Mutating a minibinder against a Paenibacillus response regulator

The binder covers a patch of a Paenibacillus response regulator where a helix near the N-terminus lies beside a loop and helix near the C-terminus. Hydrophobic side chains form the middle of this surface, and charged ones line its edges.

Target sequence: MLVLKKKLLIVDDQYAIRKLLEEMFRSEDYETFEACNGEQALQLLDQEAPDLVLLDMKMPGLSGLELIDMIGQRERKTIVVVITAYKELELVQRTNQFEPTMEFAKPFDIYEVKDAVRDLLHMDAVVI

Starting binder, 89 residues: RPPPRPIPRRTKARALELARAGDLSEAIRQALRSLRDEGASFERVRNFVLQLVAISGLEDKLDAATRALVEAVRADDKDAVLRRLNAVD

Every structure and binding outcome here comes from computation, not from experiment.

The binder's third helix supplies most of the starting contacts, running across target residues I17, L20 and P107 through Y111. The binder's P4 also rests on target Y111, and its L16 on target P107. Each candidate is compared with the template, the best design so far. Mutated positions always belong to the binder.

1. The first mutation is E to D at position 43. The glutamate lies against target I110 and Y111 and hydrogen-bonds to Y111. Computed binding is essentially unchanged, so the template stays. The shorter aspartate keeps the hydrogen bond but gives up the packing, and binder R44 loses touch with I110. The polar contact may be the main contribution here.

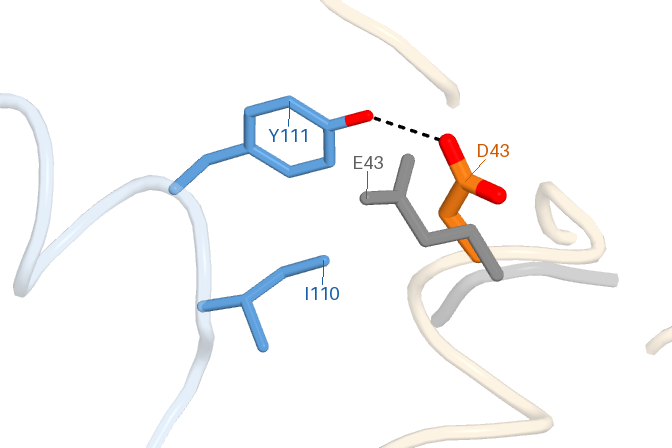
E to D at position 43 near target I110 and Y111, with the old side chain gray, the new one orange and target residues blue. Each close-up shows one of several predicted models, with close polar atoms joined by dashes; the text follows the consensus of the predictions, so the two can differ.

2. Next is R to F at position 44, where arginine forms a salt bridge with target D109 and packs against I110 and Y111. The result is a large predicted loss. Phenylalanine keeps both packing contacts but has no polar group to offer D109, which probably leaves that carboxylate poorly satisfied.

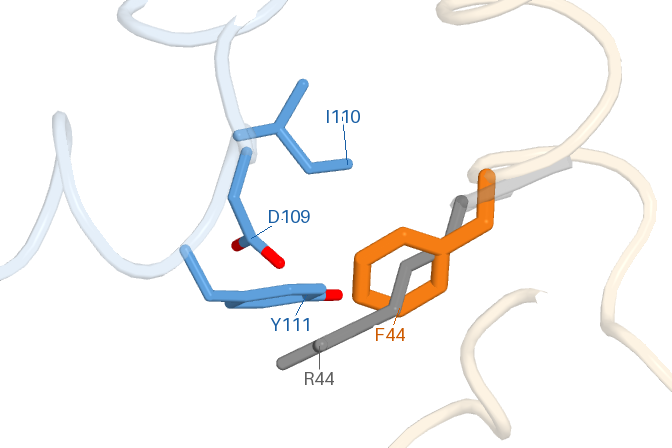
R to F at position 44, with target D109, I110 and Y111.

3. The same arginine, with its salt bridge and packing, is replaced in R to Y at position 44. The modelled interaction gets weaker, though less severely than with phenylalanine. Tyrosine hydrogen-bonds to target D109 and packs against D109 and Y111, but misses I110. Its hydroxyl plausibly makes up for part of the lost salt bridge.

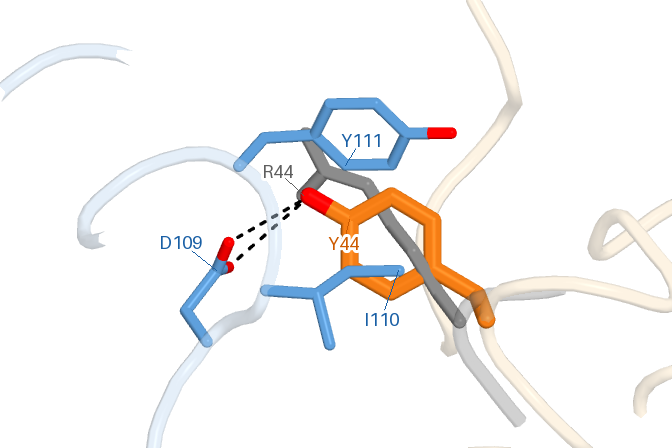
R to Y at position 44, with target D109, I110 and Y111.

4. This candidate carries P to H at position 3, in the N-terminal loop, where proline makes no lasting contact with the target. Computed binding goes up, and the candidate becomes the template. Histidine lies against target Y111 and hydrogen-bonds to D115. A ring that can both pack and donate a hydrogen bond seems well suited to extending this edge of the interface.

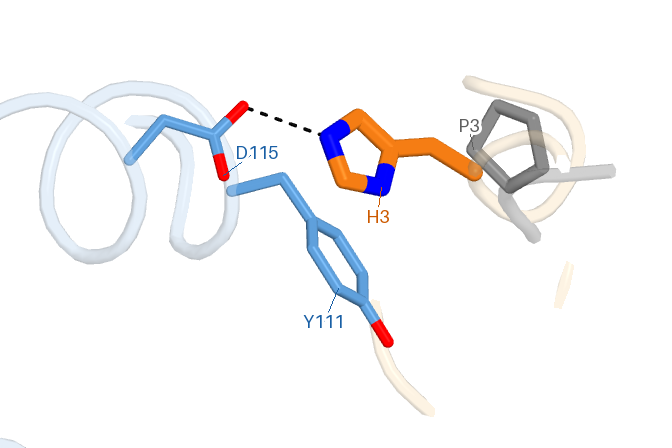
P to H at position 3, with target Y111 and D115.

5. Consider Q to Y at position 51. In the template, glutamine touches target L20, P107 and F108 and hydrogen-bonds to the F108 backbone. The candidate is expected to be a much weaker binder. It cannot be placed reliably on the target, so its contacts are unknown. A bulky, rigid ring may not fit the space the glutamine occupies.

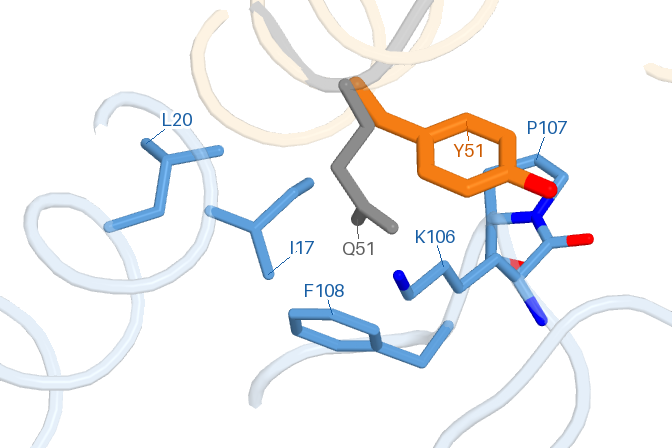
Q to Y at position 51, overlaid on the template's pose, with target I17, L20, K106, P107 and F108.

6. The mutation N to L at position 47 replaces an asparagine that rests on target I110. It is computed to be unfavorable. Leucine touches both L20 and I110, but binder R44 loses its contact with I110, and binder R46 loses its salt bridge to target E23. The larger hydrophobic group may gain its own contact at its neighbors' expense.

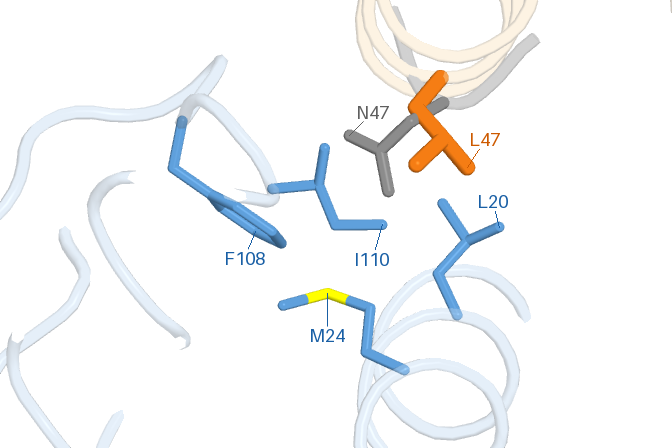
N to L at position 47, with target L20, M24, F108 and I110.

7. With N to S at position 47, the asparagine on target I110 is replaced again. There is a predicted gain, and the new template carries both H3 and S47. Serine touches target L20 instead of I110, and binder Q51 adds a contact with I17. A small side chain here probably lets the helix settle more snugly.

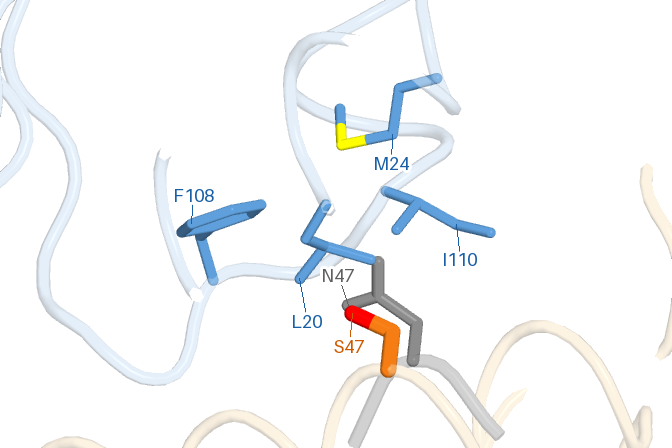
N to S at position 47, with target L20, M24, F108 and I110.

8. R to Y at position 44 is now made on this template, where arginine still pairs with target D109 and touches I110 and Y111. Computed binding holds about level, and the arginine is retained. Tyrosine again hydrogen-bonds to D109 and packs against D109 and Y111. Binder S47 picks up I110, while H3 stops packing against D115. The contacts do not settle why the outcome differs from candidate 3, but a mutation's effect can depend on the surrounding sequence.

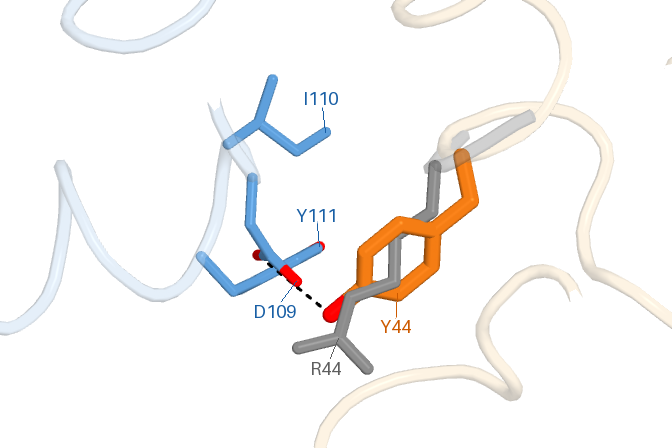
R to Y at position 44 in the H3 and S47 template, with target D109, I110 and Y111.

9. Next comes F to S at position 48, whose ring lies against target P107. The modelled interaction gets much weaker, and no trustworthy pose emerges. Aromatic rings pack well against proline, and serine offers no comparable surface. The phenylalanine may also support the binder's own fold.

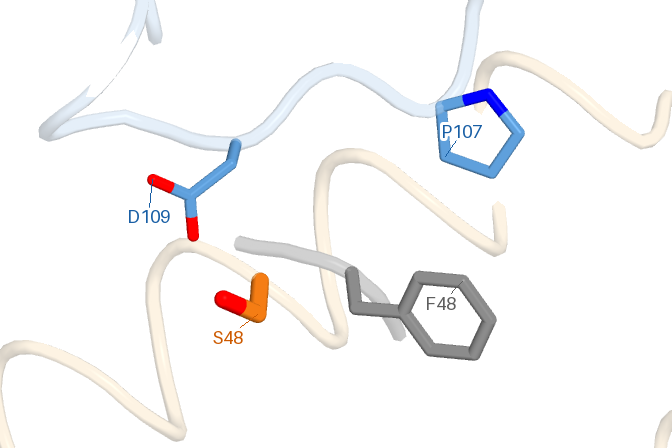
F to S at position 48, overlaid on the template's pose, with target P107 and D109.

10. R to D at position 84 reverses a charge in the fifth helix, at a residue with no persistent target contact. There is no clear predicted change, and the mutation is not kept. Aspartate does not engage the target either, which likely explains the indifference.

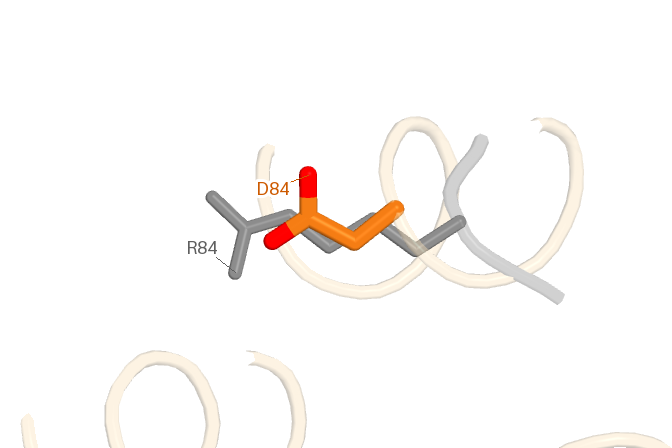
R to D at position 84, with no target residue near enough to draw.

11. In Q to E at position 51, the glutamine being replaced touches target I17, L20, P107 and F108 and hydrogen-bonds to the F108 backbone. Computed binding goes down sharply. Glutamate is modelled with the same contacts, so these alone do not explain the drop. A likely cause is the cost of burying a negative charge among hydrophobic residues. Charged glutamate also lacks the amide's ability to donate a hydrogen bond.

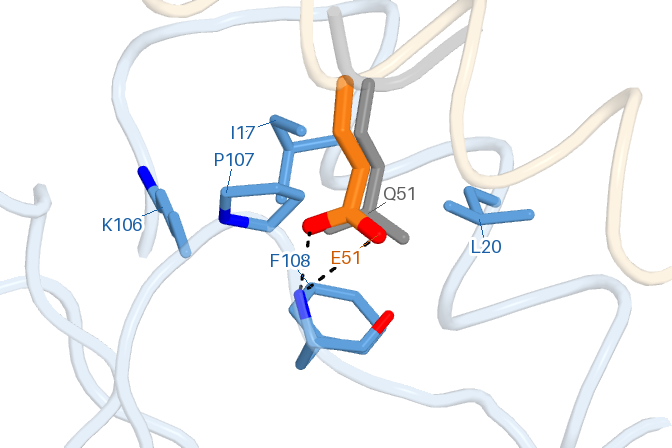
Q to E at position 51, with target I17, L20, K106, P107 and F108.

12. This candidate has D to G at position 76, a loop residue that makes no regular contact with the target. The mutation is computed to be roughly neutral, and the template stands. Glycine also stays clear of the target, and any added flexibility seems to matter little.

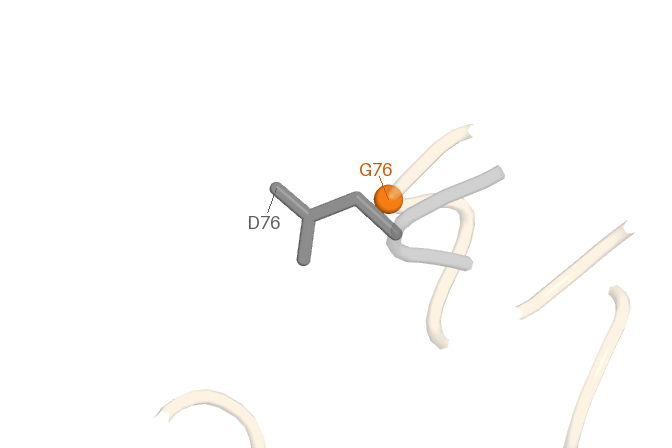
D to G at position 76, with no target residue near enough to draw.

13. R to K at position 44 exchanges the arginine that contacts target D109, I110 and Y111 for another positive residue. A large predicted loss follows. Lysine keeps the salt bridge and the Y111 contact but misses I110. Binder S47 gains I110, and H3 no longer packs against D115. Similar shifts accompany tyrosine in candidate 8, so they do not account for the loss. Perhaps the site prefers a flat group that can also hydrogen-bond, which arginine and tyrosine have and lysine lacks.

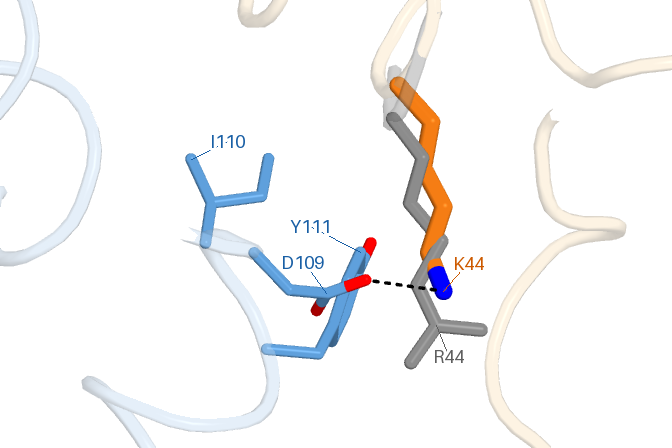
R to K at position 44, with target D109, I110 and Y111.

14. Q to A at position 51 trims the side chain that reaches target I17, L20, P107 and F108, including the F108 backbone. This is computed to be strongly unfavorable, and the binder's placement becomes uncertain. Alanine presumably can neither fill the space nor supply the hydrogen bond. Together with tyrosine and glutamate, it suggests that both size and a neutral amide matter here.

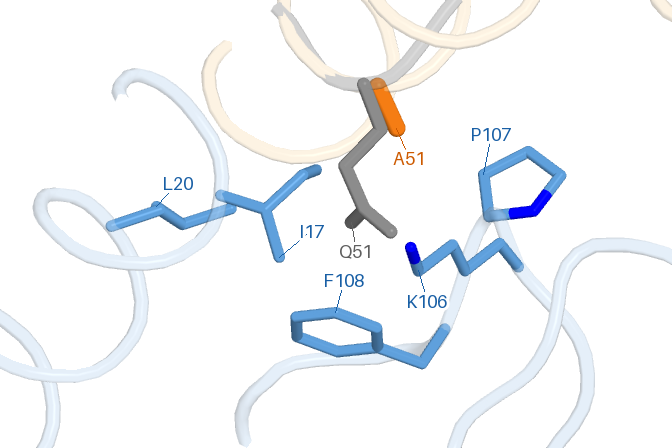
Q to A at position 51, overlaid on the template's pose, with target I17, L20, K106, P107 and F108.

15. The mutation L to F at position 52 enlarges a residue that only grazes target P107. The candidate is expected to be a far weaker binder. It docks differently, with phenylalanine against target K19, L20 and E23. The ring may be too large for the original arrangement, and its new contacts apparently do not compensate.

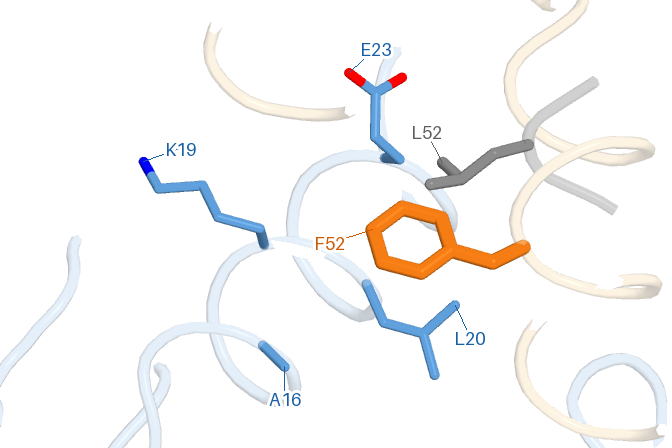
L to F at position 52, with the template overlaid on the candidate's pose and target A16, K19, L20 and E23 drawn.

16. With F to V at position 48, the ring on target P107 gives way to a smaller hydrophobic group. Computed binding goes down. The binder shifts to another pose, in which valine touches target A16 and I17. Taken with the serine result, this suggests that holding P107 takes a large side chain, and that hydrophobicity alone is not enough.

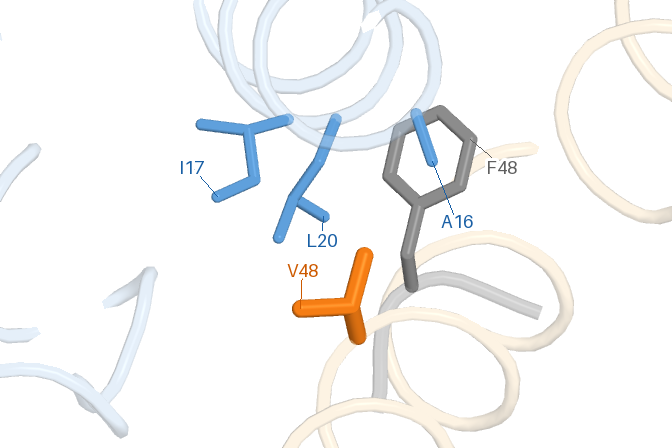
F to V at position 48, with the template overlaid on the candidate's pose and target A16, I17 and L20 drawn.

17. E to F at position 43 replaces the glutamate that packs against target I110 and Y111 and hydrogen-bonds to Y111. The modelled interaction gets weaker. Phenylalanine keeps the packing and adds target M24, but loses the hydrogen bond. Since aspartate keeps that bond at little predicted cost, a carboxylate seems more useful here than extra hydrophobic contact.

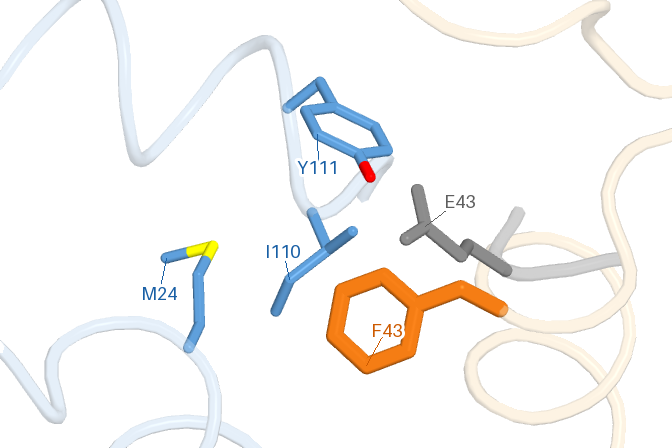
E to F at position 43, with target M24, I110 and Y111.

The best design overall is candidate 7, which carries P to H at position 3 and N to S at position 47. It is expected to be a stronger binder than the starting design, and its interface is modelled with confidence.

Final sequence: RPHPRPIPRRTKARALELARAGDLSEAIRQALRSLRDEGASFERVRSFVLQLVAISGLEDKLDAATRALVEAVRADDKDAVLRRLNAVD

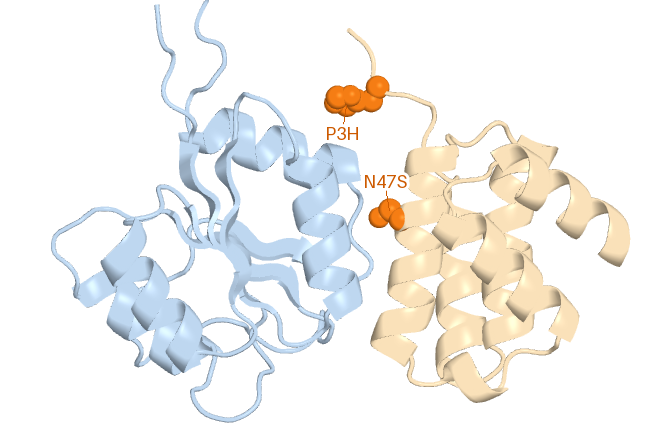
The final complex, with the target pale blue, the binder pale orange and the side chains that differ from the start as orange spheres.

For this target, the predictions favor a helix fitted closely to the hydrophobic center, with polar partners around it. In the center, they favor the neutral amide of binder Q51 at the target F108 backbone, the ring of F48 on target P107, and a small residue such as serine at position 47. At the edge, they favor arginine at position 44 for target D109, with tyrosine comparable only once S47 and H3 are present. They also favor an acidic residue at position 43 for target Y111, and histidine at position 3 to reach Y111 and D115. The salt bridge from binder R46 to target E23 persists in the final model but is not tested by mutating R46.

The predictions argue against adding bulk at positions 47, 51 and 52, shrinking positions 48 and 51, placing a negative charge at 51, or putting phenylalanine at 43 or 44. They also caution against treating lysine as a stand-in for R44. The mutations tried away from the interface, at positions 76 and 84, make little computed difference.